Side-chain choices in a nanobody against a DUF3168 protein

The target is a DUF3168 domain-containing protein from Sphingomonas.

Target sequence: MTPQDAIAGAVRAALAGRATLAAQVNGVFDAPPVRAARPYLLVDEPVLTDWSTKDQDGREVRIAVLVQDSGPTRGRVRGLAADVEAAVGAMSPALAGGWRIVSRVLLRNRVVAEDEMRLSAVVEFRVRMLRTAA

Starting nanobody, numbered sequentially rather than by an antibody scheme: QVQLVESGGGVVQPGRSLRLSCAASGFTSVYFELGWYRQAPGKQRELVASIGYIIGTINYADSVKGRFTISRDNSKNTMYLQMNSLKPEDTAVYYCAKESTRGMGDETYWGQGTQVTVSS

Predicted complex (target, then binder):
């Protein structure tokens, strides 16, 4: 189990498990969908750098979740972004492959308008995680 | 690995049009911007236009607004720059670029460039 798989899987599970998101979005994807109506979520490929200690494997990870929405007003995309933030913020620190989240910092929750009808949001976290050597 | 390949440059008369293409591949992320830059002899490289890969926010340099149009076709992994009403001042090497929105470990990737010459 790669550290990429561990953190990406946890984020997807946290999003899929949040009822308010599941009720409103048409899917949670890790690549742009060929056919999906807005709103939907994209989980960006995590960016990892080494954060190891002498005794433990460690990674510092940038996570981004994109909310792809539509409509003339920002109420829904703001609500979806808040739900994404809450879901990632509350996900279990115990990850697959023996990885454990030891810190989690919100970097950005931002709504972006492409035009009058296409609204998006970016929710971004910095995560630091360790794995105890077996 | 990220690859960016420009095409469509050439020599044209003032007032004419050109369309540049950037074939882009090897992305592992969906959260970044693509852009066109240009560099005239003796000048610094400057941003001409940019577009978000998934979040399609578009930006133009003031000198090209109303004349140039950036677009993308994600089904072909290609970004375009439609350049209308070309002026001699537009003469430069044009580069396709991939830029992160300032994330860890991300860097700017550049194509090899394509020459645009606007002269009578």
């Amino acid at each position: 189990m790669t550290p990429q798989d561990a953190i990406a899987g946890a984020v997807r599970a946290a999003l899929a498990g949040r009822a308010t998101l599941a009720a409103q979005v048409n899917g949670v994807f890790d690549a742009p969908p060929v056919r999906a109506a807005r709103p939907y979520l994209l989980v960006d490929e995590p960016v990892l750098t080494d954060w190891s200690t002498k005794d433990q494997d460690g990674r510092e990870v940038r996570i981004a979740v994109l909310v792809q929405d539509s409509g003339p007003t920002r109420g829904r995309v703001r609500g979806l972004a808040a739900d994404v933030e809450a879901a990632v913020g509350a996900m279990s620190p115990a990850l697959a492959g023996g990885w454990r989240i030891v810190s989690r910092v919100l970097l950005r929750n931002r709504v972006v308008a492409e035009d009058e009808m296409r609204l998006s949001a970016v929710v971004e976290f910095r995560v630091r995680m360790l794995r105890t050597a077996a | 690995q990220v690859q960016l390949v420009e095409s469509g440059g050439g020599v044209v008369q003032p007032g004419r049009s050109l369309r540049l293409s950037c074939a882009a591949s090897g992305f592992t992320s969906v959260y970044f911007e693509l852009g066109w830059y240009r560099q005239a002899p003796g000048k610094q490289r400057e941003l001409v236009a940019s577009i978000g890969y998934i979040i399609g926010t578009i930006n133009y340099a003031d000198s090209v607004k109303g004349r140039f149009t950036i677009s993308r076709d994600n089904s072909k992994n290609t970004m375009y720059l439609q350049m209308n009403s070309l002026k001699p001042e537009d003469t430069a090497v044009y580069y396709c670029a991939k830029e992160s929105t300032r994330g860890m470990g991300d860097e700017t990737y550049w194509g090899q460039g394509t020459q645009v010459t606007v002269s009578s």

Every structure here, and every verdict on whether a mutation helps or harms binding, comes from computation rather than measurement.

1. G103A, in the nanobody's CDR3, is expected to enhance affinity over the starting design. Glycine has no lasting contact with the target, whereas alanine rests against target R108 and makes a backbone hydrogen bond to target E124. Nanobody Y31 and T101 gain hydrogen bonds to target R110 and R108, respectively, and nanobody M104 reaches target L107, although nanobody I54 leaves target L66. The added methyl group may steady the loop as well as add surface. This mutant becomes the current lead.

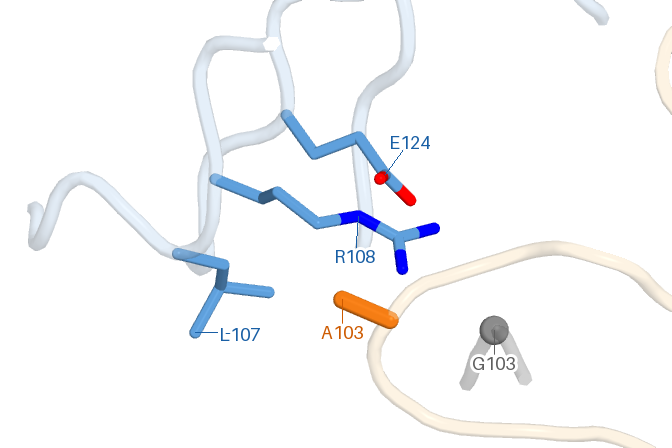
G103A near target L107, R108 and E124, with the old binder overlaid on the new pose, the old side chain gray, the new one orange and target residues blue. These views use one predicted model apiece and draw its polar contacts as dashes; the text counts only contacts that most of the models share.

2. V30K, in CDR1, makes the nanobody far less likely to bind, by the model. In the current lead, valine nestles against target P32 and L42 while its backbone hydrogen-bonds to target D44. With lysine, no reliable binding arrangement emerges. A long, charged side chain probably fits this nonpolar patch poorly, and valine stays.

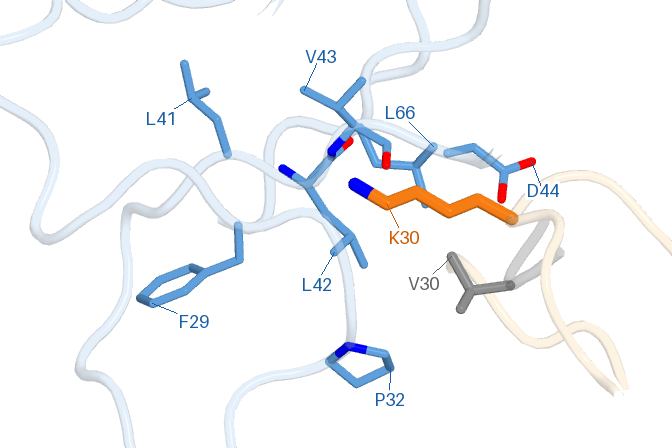
V30K overlaid on the lead's pose, near target P32, L42 and D44.

3. For S29K, also in CDR1, the predicted effect is strongly negative. Serine hydrogen-bonds to target D44, but the mutant cannot be placed on the target with any certainty. Lysine could in principle pair with aspartate, so the result suggests that size and geometry matter more here than opposite charge. The current lead is unchanged.

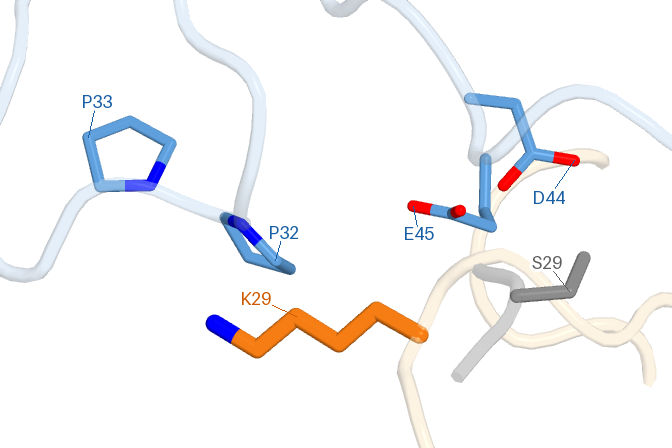
S29K superimposed on the lead's pose, beside target P32, D44 and E45.

4. G56T, in CDR2, has a positive predicted effect. Both glycine and threonine hydrogen-bond to target E114 through the backbone, so the differences lie elsewhere: nanobody I55 now leans on target E114, and the backbone of nanobody G105 bonds to target R62. Threonine may help indirectly by restricting the loop's motion. The current lead now carries G103A and G56T.

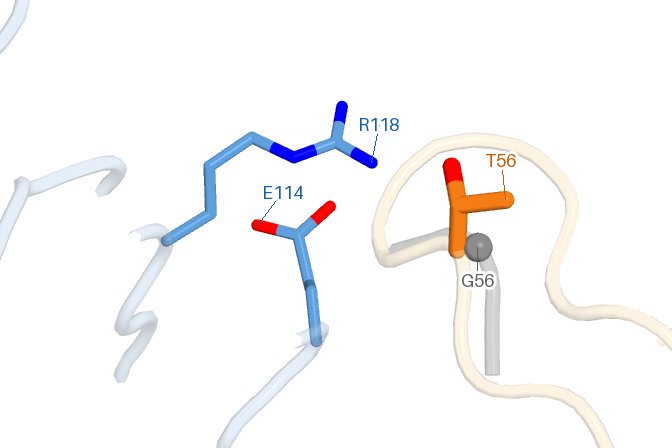
G56T with target E114 and R118.

5. S29K, this time in the lead containing T56, is again expected to reduce affinity sharply. In place of serine's hydrogen bond, lysine forms a salt bridge with target D44, lies against target D44 and V47, and bonds to the backbone of target E45. However, the nanobody shifts. Its R102 loses a salt bridge to target D44, and its Y31 and T101 lose their hydrogen bonds to target R110 and R108. The local gains appear to cost more than they return, so serine is kept.

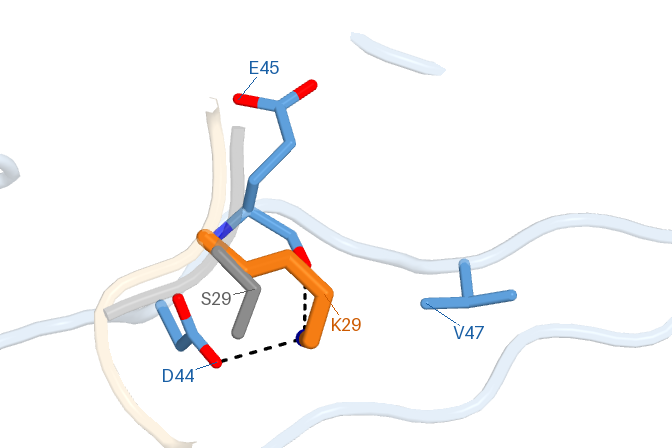
S29K with target D44, E45 and V47.

6. With R102E in CDR3, the model finds binding much less likely. Arginine forms a salt bridge with target D44 and hydrogen-bonds to the backbone of target E45 and R62. The mutant has no dependable modelled position. Glutamate cannot donate those hydrogen bonds and would presumably be repelled by the aspartate. Arginine remains.

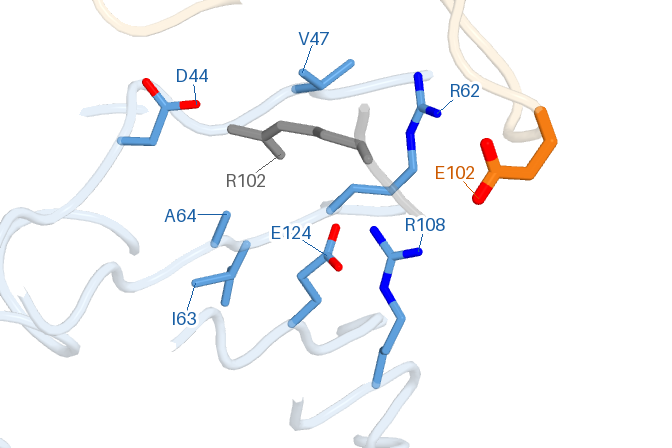
R102E placed on the lead's pose, among target D44, R62, A64 and E124.

7. S29I brings a large drop in expected affinity and is set aside. Isoleucine lacks the hydroxyl that serine offers to target D44, and the prediction yields no convincing complex. Since both a charged and a hydrophobic replacement fare badly, this position seems to need a small hydrogen-bonding side chain.

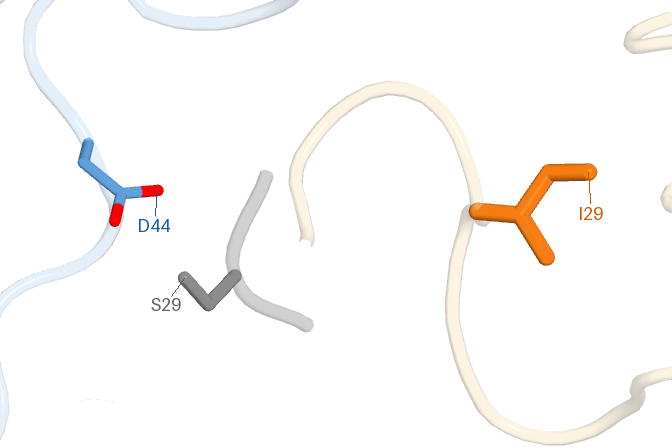
S29I overlaid on the lead's pose, next to target D44.

8. The predicted effect of Y31D, in CDR1, is strongly negative. Tyrosine covers target L66 and V122 and hydrogen-bonds to target R110. Aspartate makes a salt bridge with that arginine and a backbone hydrogen bond to target D44, but gives up the nonpolar contacts and sits near the like charge of target E124. Nanobody R102 gains contact with target A64, yet nanobody V30 leaves target L42, and nanobody R102 and G105 lose hydrogen bonds to target R62. Lost packing and repulsion plausibly outweigh the new ion pair, and the mutation is dropped.

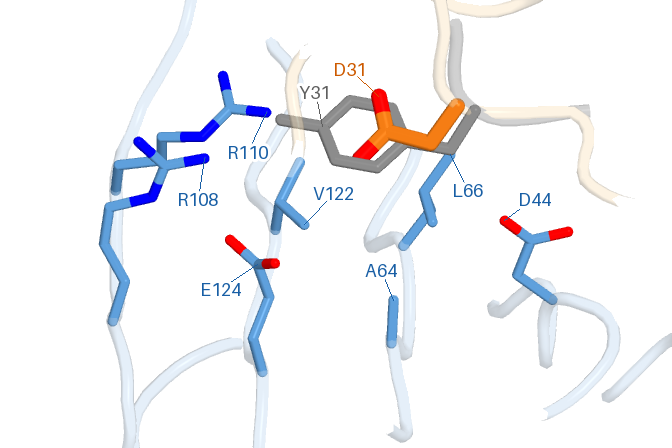
Y31D with target D44, L66, R110, V122 and E124.

9. Y31L makes binding more likely, by the model. Leucine retains tyrosine's contacts with target L66 and V122 and also touches target D44. It cannot keep the side-chain hydrogen bond to target R110, but the backbone of nanobody T101 now bonds to that arginine. Contacts from nanobody V30 to target L42 and from nanobody G105 to target R62 are lost. Covering the hydrophobic strand residues thus seems to matter more than having a ring or a hydroxyl. Y31L joins G103A and G56T in the current lead.

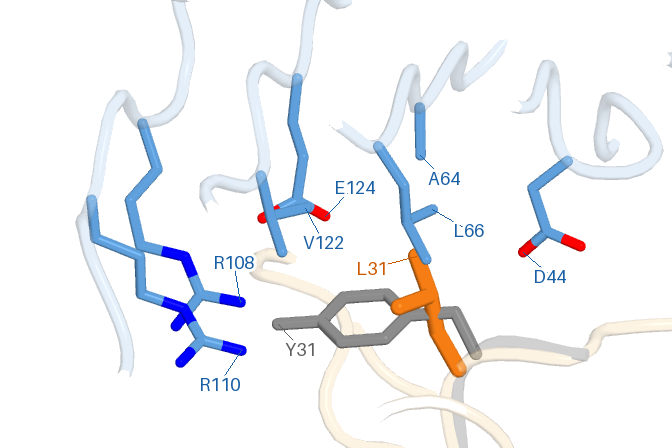
Y31L with target D44, L66, R110 and V122.

10. L31N is expected to reduce affinity greatly. Where leucine fits closely against target D44, L66 and V122, asparagine only grazes target D44, A64, V122 and E124. Hydrogen bonds from nanobody T101 to target R110 and from nanobody R102 to the backbone of target R62 also disappear. Asparagine resembles leucine in shape but is polar, which, together with the aspartate mutant, points to a need for hydrophobic character. Leucine is retained.

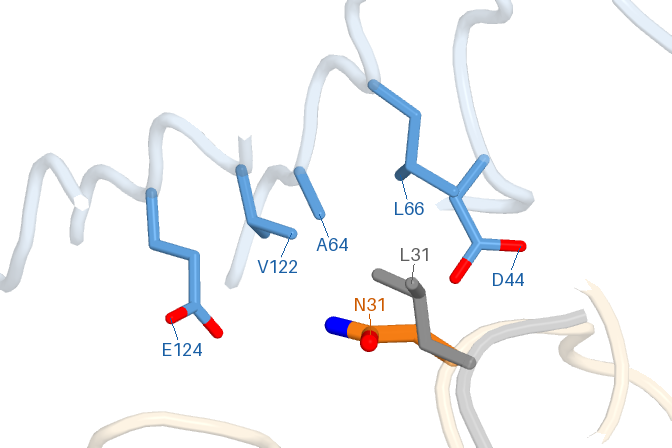
L31N with target D44, A64, L66, V122 and E124.

11. By the model, the V30N mutant is far less likely to bind than the current lead. Valine sits against target P32 with its backbone bonded to target D44, while the asparagine version finds no trustworthy placement. As with lysine, the likely problem is a polar group facing the nonpolar proline ring. The lead keeps valine.

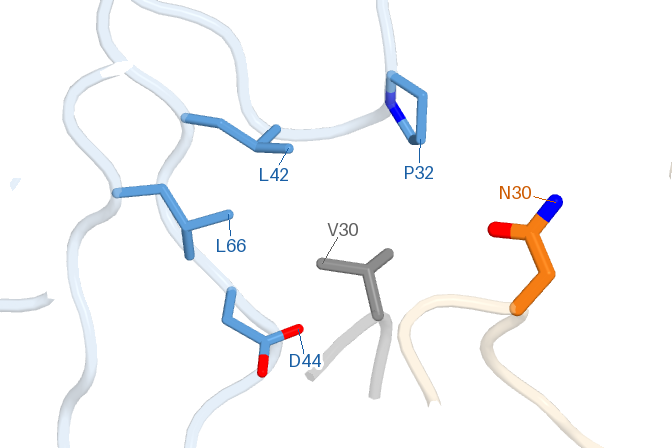
V30N superimposed on the lead's pose, near target P32, L42, D44 and L66.

12. T28I, in CDR1, has a large negative predicted effect and is not carried forward. Threonine makes only glancing contact with target D44 and E45, yet with isoleucine the model cannot settle on a complex. The contacts do not explain this result.

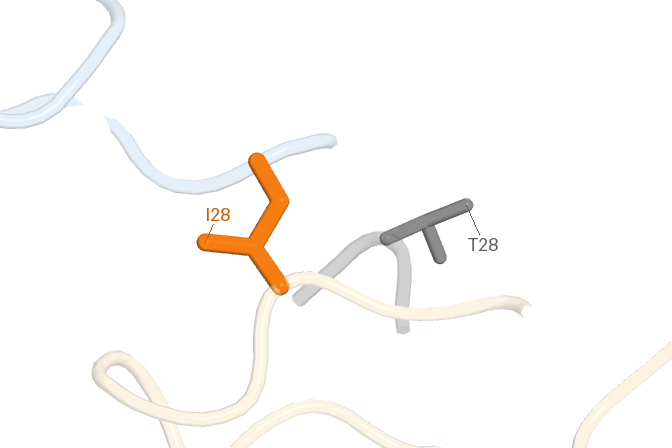
T28I overlaid on the lead's pose, with no target residue near enough to draw.

13. R102F is expected to reduce affinity. In the current lead, arginine forms salt bridges with target D44 and E124, bonds to the backbone of target E45 and R62, and lies against target A64. Phenylalanine merely rests on target R62, and nanobody L31 loses contact with target D44. The penalty is milder than for glutamate, perhaps because a neutral ring offers some packing without repelling the target's acidic groups. Arginine stays.

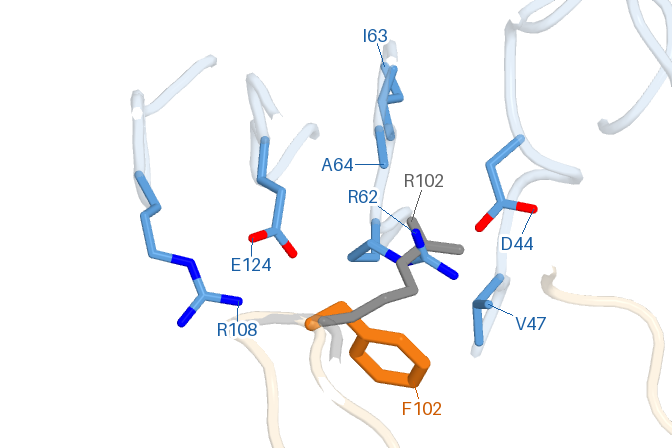
R102F with target D44, R62, A64 and E124.

14. T28N leaves the nanobody much less likely to bind in the model. Threonine just brushes target D44 and E45, and the mutant gives no well-defined complex despite remaining polar. Threonine might support the shape of CDR1 in a way that neither asparagine nor isoleucine can, but the contacts do not show this. The current lead stands.

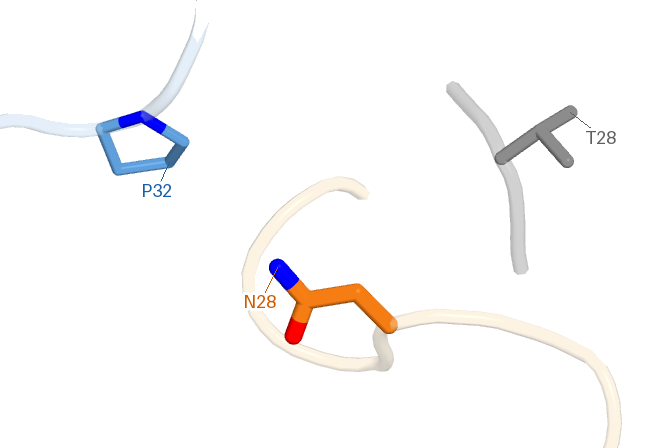
T28N placed on the lead's pose, near target P32.

15. For I55S, in CDR2, expected affinity falls steeply. Isoleucine spreads across target L66, V112, E114 and S120, whereas the serine mutant cannot be positioned reliably. Serine is probably too small and too polar to cover this partly hydrophobic surface, and it is not adopted.

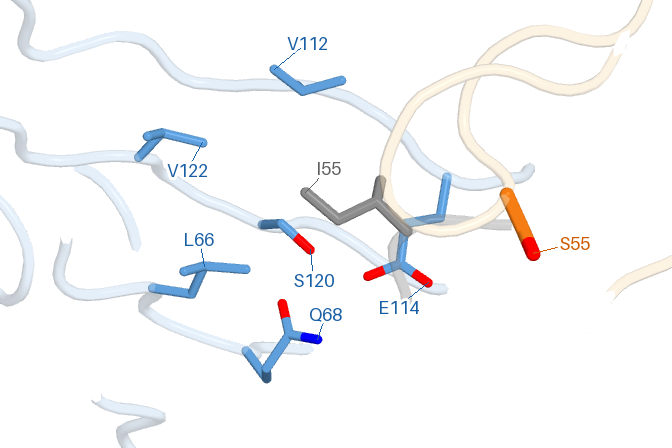
I55S with target L66, V112, E114 and S120.

16. The predicted effect of I55N is strongly negative too. No credible arrangement replaces isoleucine's fit against target L66, V112, E114 and S120. Asparagine is closer to isoleucine in size than serine is, suggesting that bulk alone is insufficient and that the side chain must be nonpolar. Isoleucine remains.

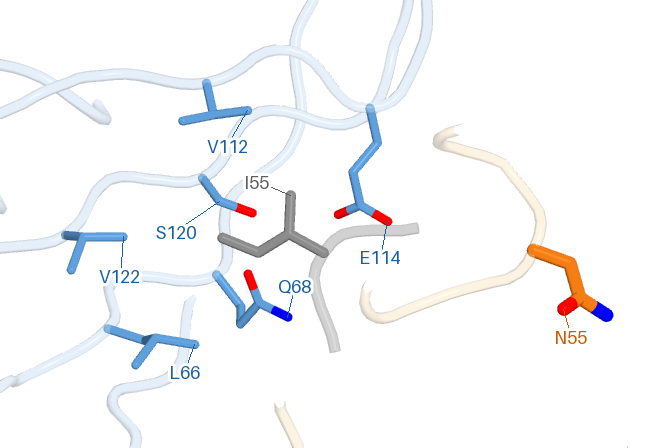
I55N overlaid on the lead's pose, among target L66, V112, E114 and S120.

The best design overall is mutant 9, which carries Y31L, G56T and G103A. By the model, it is far more likely to bind than the starting nanobody, and its interface is predicted with confidence.

Final sequence: QVQLVESGGGVVQPGRSLRLSCAASGFTSVLFELGWYRQAPGKQRELVASIGYIITTINYADSVKGRFTISRDNSKNTMYLQMNSLKPEDTAVYYCAKESTRAMGDETYWGQGTQVTVSS

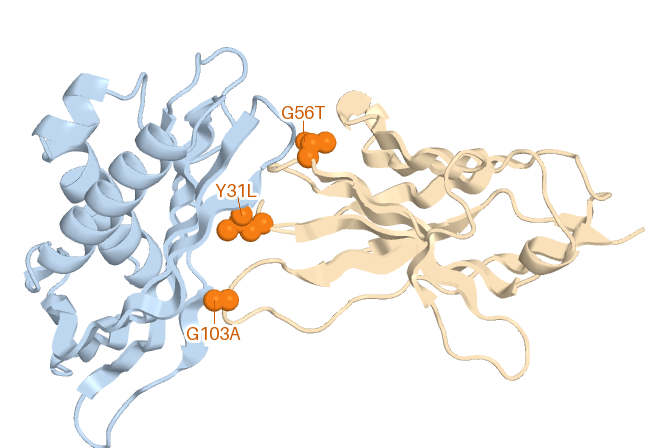
The whole final complex, with the target pale blue, the nanobody pale orange and the side chains that differ from the start as orange spheres.

Against this target, the predictions favor hydrophobic coverage beside a precise polar network. Nanobody V30, L31, I54 and I55 supply the coverage, over target P32, L42, L66, V112 and V122. The network calls for a small hydrogen-bonding serine at nanobody position 29, facing target D44, and an arginine at nanobody position 102, pairing with target D44 and E124. The CDR3 backbone adds hydrogen bonds to target R62, R108, R110 and E124, while nanobody M104 and D106, neither varied here, meet target R62 through packing and a salt bridge, respectively.

In the nanobody's loops, the predictions also prefer threonine at 56 and alanine at 103 to glycine, and favor keeping T28 despite its light contact. They argue against polar or charged replacements for the hydrophobic residues at 30, 31 and 55, against bulky residues at 29, and against removing or, above all, reversing the positive charge at 102.